# Fitting a nanobody to the strands and loops of a polyketide cyclase family protein

A protein surface that mixes charged groups, hydrophobic side chains and exposed backbone poses a difficult chemical problem. A binder must cover the nonpolar patches while replacing the hydrogen bonds that polar groups give up when water is displaced. Here that surface is formed by strands and loops of a Cognatishimia protein from the polyketide cyclase / dehydrase and lipid transport family, and the binder is a nanobody. All structures and binding changes are computed, with none measured in the laboratory.

Target sequence: MEFTAKDDLDVPIEAAFDLLSDYDVIERMAMRRGVEVQRHNPEKPIGLGTSWDVEFEWRGKDVPMQAQIIKYERPDVLEIEAIMPGMDVVVHFELVALSKKRTRMHFHATSTAKTLPMRLLLQSLKLARSSIDRKIKERVSMQCRNLEERYAQAA

Starting nanobody: EVQLVESGGGLVQPGGSLRLSCAASRFTLSDYNTYWVRQAPGKGLEWVSEIQPNNKSIKYPDSVKGRFTISRDNAKNTLYLQMNSLRPEDTAVYYCAAQRIRRLRSRARGSYSYRGQGTLVTVSS

This is the structural model for those sequences.
């Protein structure tokens, strides 16, 4: 099942990519929310092959997840694979420069169910497609506003 | 089992050169993200070079840029590190490493990463 959204942000593309992929900040924010995060091979800079063990709570249960950067093509492409019980998710960000100061973010996510309950869940989400698409557009827009705020603070 | 075996270390004078080799068995290096790290006496691990699958990108930290060159010989399944203009601070045990990329290697087995036993490089006048 695929999900797509796009929005624009008033950030130069190189800065937008660097802020989007600033996993040192992202890891700290996750740990403040009680998410357990451990990066493999911390001696290597963030980039292709960077991977994590993650554990978070959802509906009263601890959910283990493994994540890995599977594409890292600065400043244009960032792609992450997340593997959870019964489901794999690939998240793809593609950035396009609209000008020297503006960037378009294309978000694309693909969910693959590996178990019958997860396949049934994805089928039920297809019935609510328009509501889900709206929520994803909201989340992508919020991410773009967050990047703009962080860019302004670094200036 | 998957193995990475480094060789080519030794004693060299400052300003000298060495070429390190890393032979891989039981997997194809060109399908992995491969890199070199080093550990100086009493220090932590320091990353010193990386070559992505199919030679798409090669990266170095500023400390070795212009002096070190990573390469891979796919026919020999061997990773190399050419080290030129060596300095005493380059003295370390050098390890090669490989990272599995799940989307590129969906049928691959084993750990996310592998590292060899290391080869010692000593730069001393």

Residues are numbered sequentially along each chain, without an antibody numbering scheme. Each candidate is a swap in the baseline, the best design so far. The starting nanobody meets the target through its binding loops, CDR1, CDR2 and CDR3, and part of its framework.

## Gln99Arg

Gln99 in CDR3 rests against target Lys44 and Gly49 and hydrogen-bonds to the Gly49 backbone. With arginine here, the candidate is predicted to be a far looser binder than the baseline. It has no reliable bound structure, but a longer, positive side chain may fit poorly beside the target's lysine.

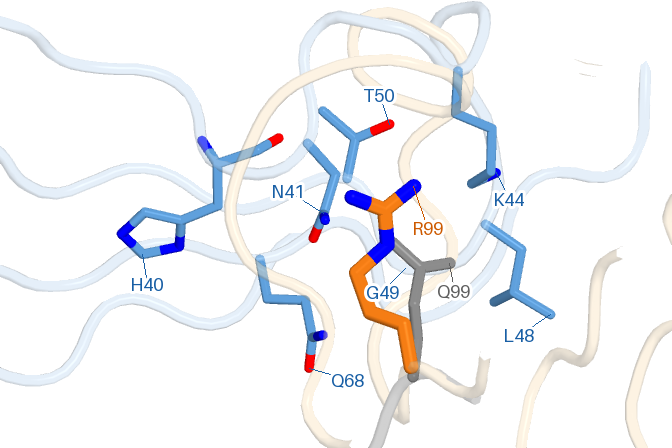
Gln99Arg overlaid on the baseline pose, with the old side chain gray, the new one orange, and target residues including Lys44 and Gly49 blue. Throughout, dashed lines are the polar contacts of just the one model drawn; the text counts only contacts that most of the models share.

## Ile101Leu

Ile101 in CDR3 makes hydrophobic contact with target Leu48 and Ile70. Leucine, when placed in the baseline, shifts predicted binding very unfavorably, and the docking becomes uncertain. Because these side chains are isomers, the result suggests that the position of the branch matters as well as hydrophobicity.

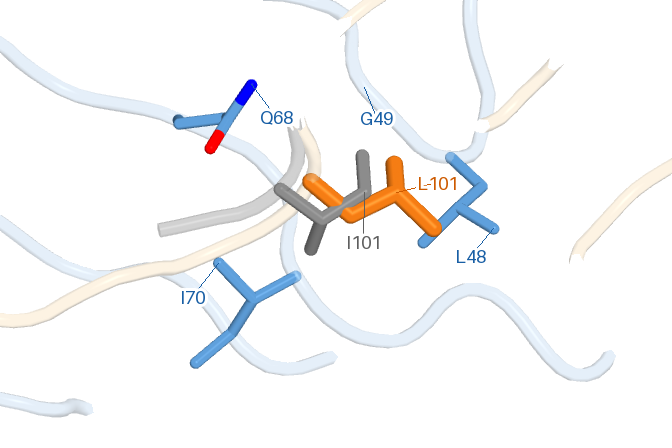
Ile101Leu overlaid on the baseline pose, near target Leu48 and Ile70.

## Arg102Tyr

Arg102 in CDR3 forms a salt bridge with target Glu81 and lies against Ile83, while its backbone hydrogen-bonds to target Gln68. Grafting tyrosine onto the baseline loosens its modelled grip. The new contacts cannot be assigned, but the ring plausibly gives up the charge pairing while still demanding space.

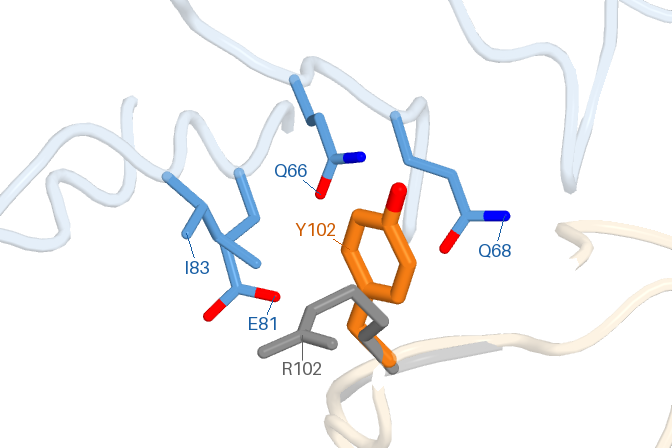
Arg102Tyr with target Gln66, Gln68, Glu81 and Ile83.

## Arg102Glu

This swap reverses the charge of the same arginine, the partner of target Glu81. The variant is expected to leave the nanobody much less able to bind. No dependable pose emerges, so repulsion between the glutamates is only a likely explanation.

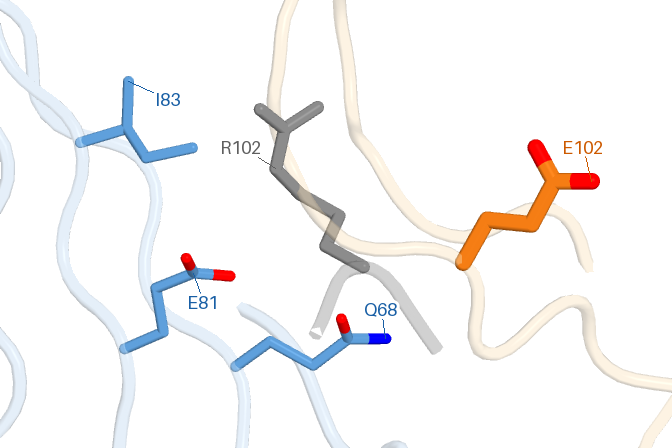
Arg102Glu with target Gln68, Glu81 and Ile83.

## Ser113Lys

Ser113 in CDR3 hydrogen-bonds to target Asn41. When lysine is evaluated in its place, the result is a far weaker predicted binder than the baseline. Its placement is unresolved, though a long, charged chain may be unable to reproduce serine's short-range polar contact.

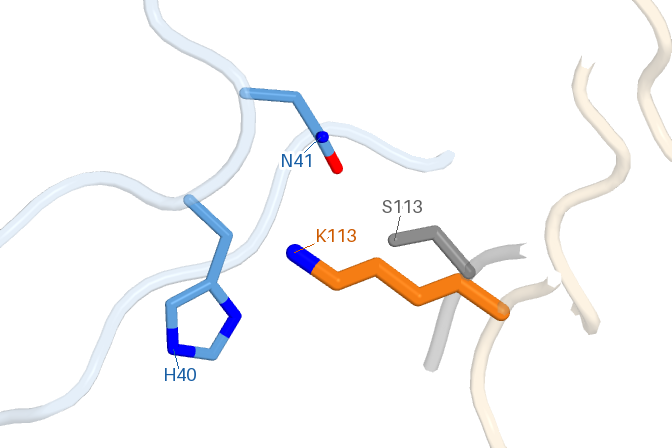
Ser113Lys with target His40 and Asn41.

## Ile101Tyr

An aromatic ring replaces the nanobody isoleucine that touches target Leu48 and Ile70. Placed in the baseline, tyrosine shifts computed binding sharply downward. There is no trustworthy structure to inspect, but together with the leucine result, this suggests that the patch selects for isoleucine's shape.

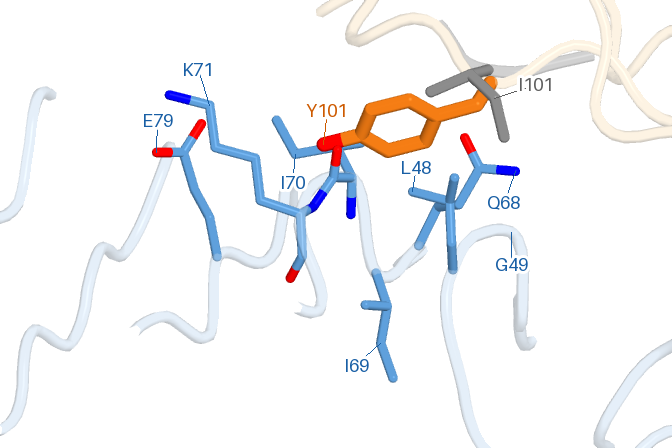
Ile101Tyr overlaid on the baseline pose, near target Leu48, Gln68 and Ile70.

## Arg103Phe

Arg103 in CDR3 lies against target Ile70, Glu81 and Val90. Grafting on phenylalanine leaves the predicted grip about unchanged, and the baseline is kept. The ring finds no persistent contact with the target, which suggests that the arginine's packing contributes little.

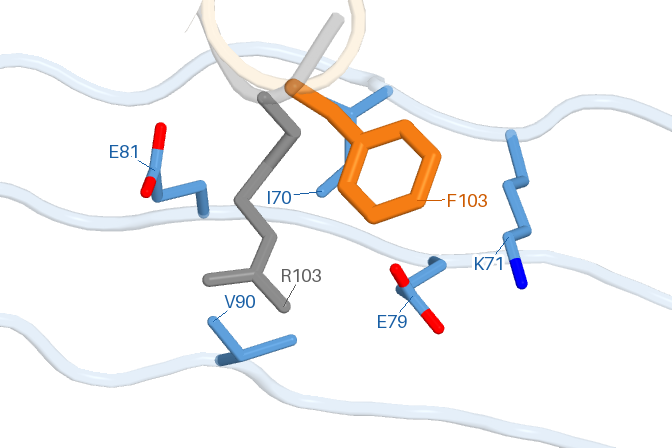
Arg103Phe with target residues including Ile70, Glu81 and Val90.

## Gln99Glu

Glutamate keeps the shape of nanobody Gln99, which contacts target Lys44 and bonds to the Gly49 backbone. This variant is predicted to be less able to bind, and its bound geometry is unclear. Glutamate lacks the amide's hydrogen-bond donor, a loss that may outweigh any attraction to the lysine.

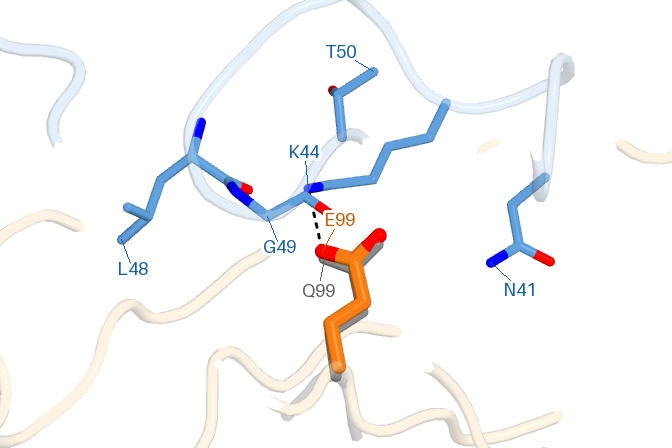
Gln99Glu with target residues including Lys44 and Gly49.

## Arg102Gly

Glycine removes the nanobody side chain that pairs with target Glu81 and touches Ile83. The resulting candidate is a tighter predicted binder and becomes the new baseline.

The backbone hydrogen bond to target Gln68 survives. Nanobody Leu104 now settles against target Ala67 and Gln68, and its backbone bonds to Glu81. Meanwhile, nanobody Arg103 leaves target Ile70 and Val90, and nanobody Tyr112 loses its packing with target Gln66. Since tyrosine and glutamate both lower predicted binding here, merely removing arginine cannot explain the gain. Glycine's small size or backbone freedom probably lets the loop sit differently.

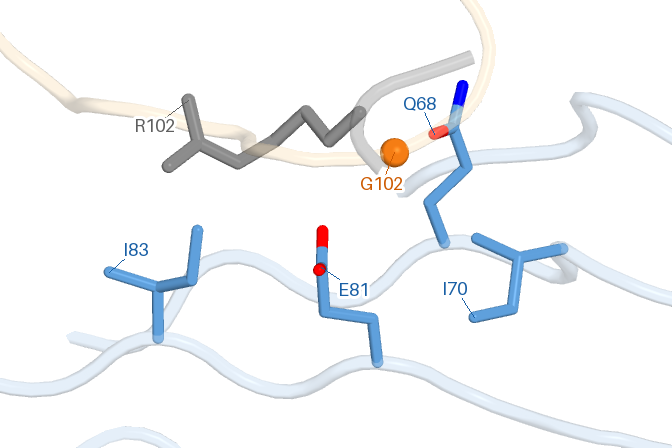
Arg102Gly with target Gln68, Ile70, Glu81 and Ile83.

## Ile101Met

In the baseline carrying Gly102, nanobody Ile101 still touches target Leu48 and Ile70. Methionine in this position shifts predicted binding very unfavorably and leaves no well-defined complex. Like leucine and tyrosine, it lacks isoleucine's branch at the beta carbon, which may both fit the patch and restrain the loop.

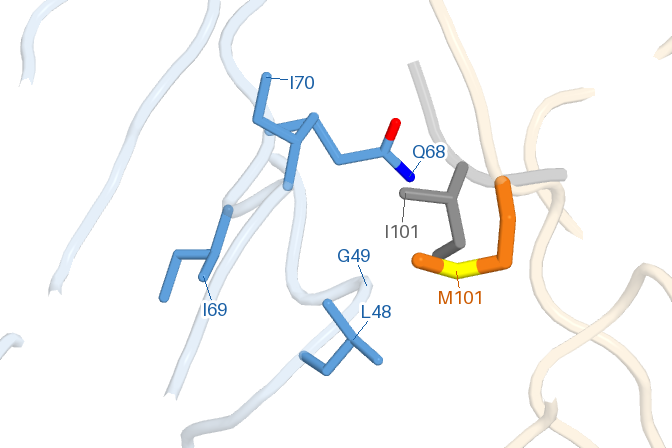
Ile101Met with target residues including Leu48 and Ile70.

## Arg100Lys

Arg100 in CDR3 hydrogen-bonds through its backbone to target Gln68. Grafting lysine onto the baseline leaves its modelled grip essentially where it was, so arginine stays. Lysine makes the same bond, as is reasonable for a contact that uses only the nanobody's main chain.

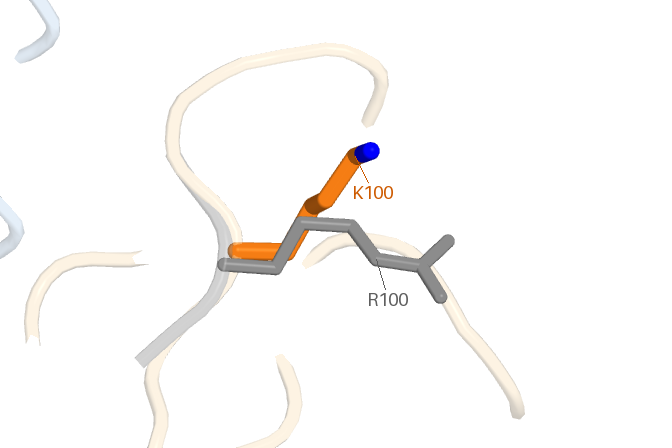
Arg100Lys, with no target residue close enough to be drawn.

## Gln99Asn

In the current baseline, nanobody Gln99 touches target Gly49 and bonds to its backbone. The asparagine variant is expected to be much less able to bind, and it cannot be placed reliably. Asparagine keeps the amide but is a methylene shorter. Read alongside arginine and glutamate, it suggests that this position needs both glutamine's chemistry and its reach.

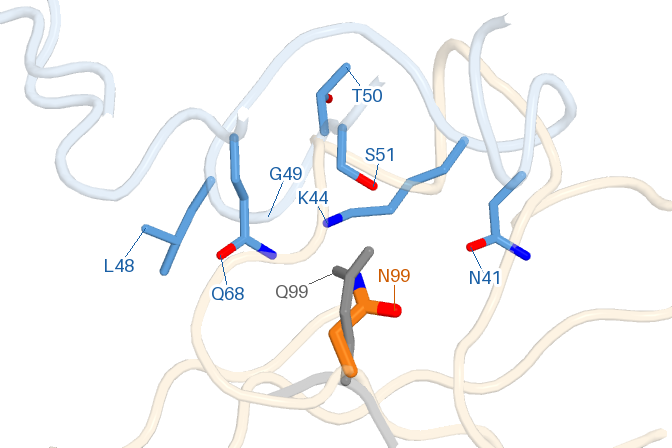
Gln99Asn overlaid on the baseline pose, near target Lys44, Gly49 and Thr50.

## Glu50Gln

Glu50 in CDR2 lies against target Lys44 and forms a salt bridge with it. With glutamine substituted, the candidate is a far looser predicted binder than the baseline. Its contacts are uncertain, but because the swap nearly preserves shape, the lost negative charge is the likely cause.

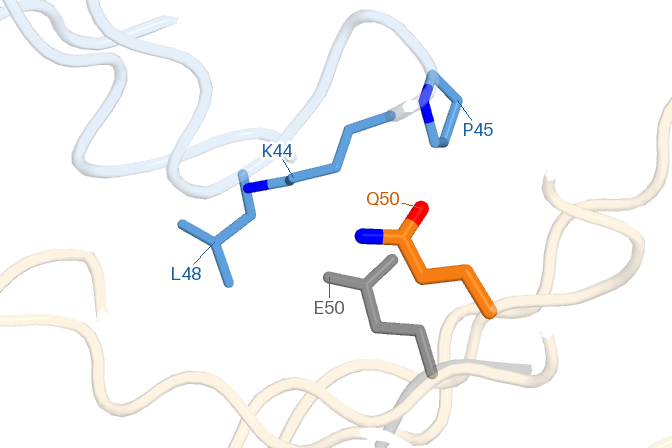
Glu50Gln with target Lys44, Pro45 and Leu48.

## Asn33Phe

Asn33 in CDR1 only grazes target Lys44 and Leu48 in this baseline. Phenylalanine, when placed there, shifts computed binding strongly for the worse. The ring does press against both residues, but target Lys44 loses its contact with nanobody Trp47 and its salt bridge with nanobody Glu50. The added bulk appears to disrupt interactions worth more than those it creates.

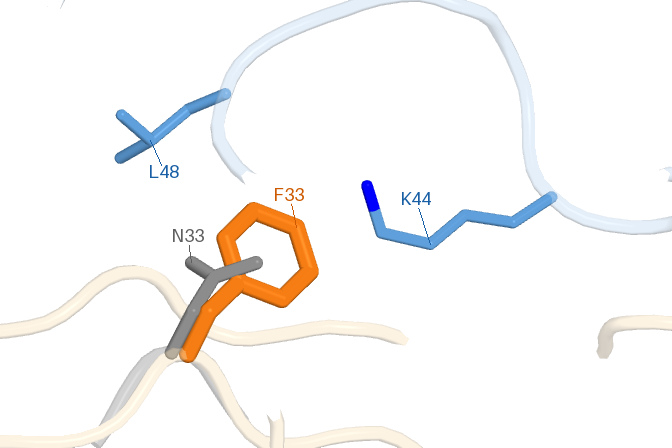
Asn33Phe with target Lys44 and Leu48.

## Arg103His

Nanobody Arg103 now meets the target through a hydrogen bond from its own backbone to Glu81. Grafting histidine onto the baseline improves its predicted grip, and the swap is kept.

His103 retains that bond, and the gains appear elsewhere. Nanobody Arg105 hydrogen-bonds to the backbones of target Met84 and Met87, and nanobody Asn33 packs against target Leu48. Histidine may help position the neighboring loop residues, although its own contacts do not show how. The neutral phenylalanine swap was made before Gly102 was present, so the rings cannot be compared directly.

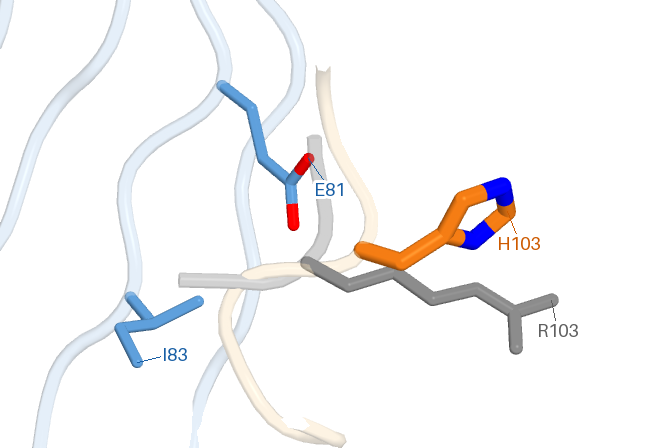
Arg103His with target Glu81 and Ile83.

## Arg102Gly + Arg103His

The best design overall carries Arg102Gly + Arg103His. It is predicted to bind far better than the starting nanobody, with moderate confidence in the modelled interface.

Final nanobody: EVQLVESGGGLVQPGGSLRLSCAASRFTLSDYNTYWVRQAPGKGLEWVSEIQPNNKSIKYPDSVKGRFTISRDNAKNTLYLQMNSLRPEDTAVYYCAAQRIGHLRSRARGSYSYRGQGTLVTVSS

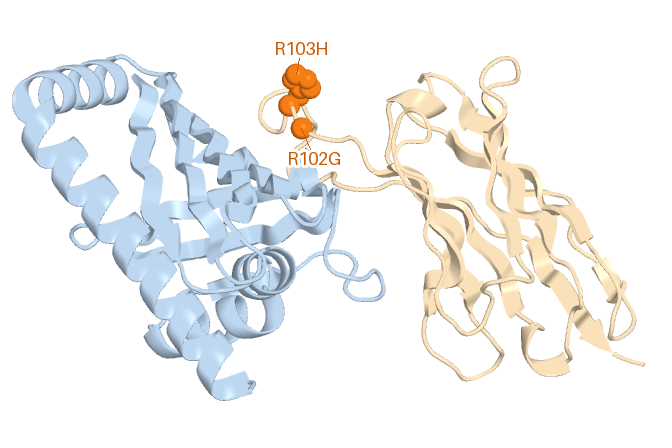
The whole final complex, with the target pale blue, the nanobody pale orange and the Arg102Gly + Arg103His swaps as orange spheres.

## What this target wants from a binder

Around target Lys44, Leu48 and Gly49, the predictions favor a precise fit. The nanobody is best served by a negative Glu50 to pair with the lysine, the full-length amide of Gln99 to reach the glycine backbone, and beta-branched Ile101 against target Leu48 and Ile70. Small polar residues are preferred to the larger replacements tried at nanobody positions 33 and 113.

Along the target strands carrying Gln68 and Glu81, the predictions favor backbone hydrogen bonds from CDR3. Position 100 accepts arginine or lysine, while glycine at 102 and histidine at 103 do best among the residues tried. In the final model, nanobody Leu104 lies across target Gln66, Ala67, Gln68, Glu81 and Ile83, and nanobody Arg105 forms a salt bridge with target Asp88, although no swap tests either position.

The predictions argue against neutralizing nanobody Glu50, altering Gln99 or Ile101 even conservatively, and placing phenylalanine at 33, lysine at 113, or tyrosine or glutamate at 102. They also favor weighing each salt bridge in its setting: the one to target Lys44 appears important, whereas the one to target Glu81 can be traded for a better-seated loop.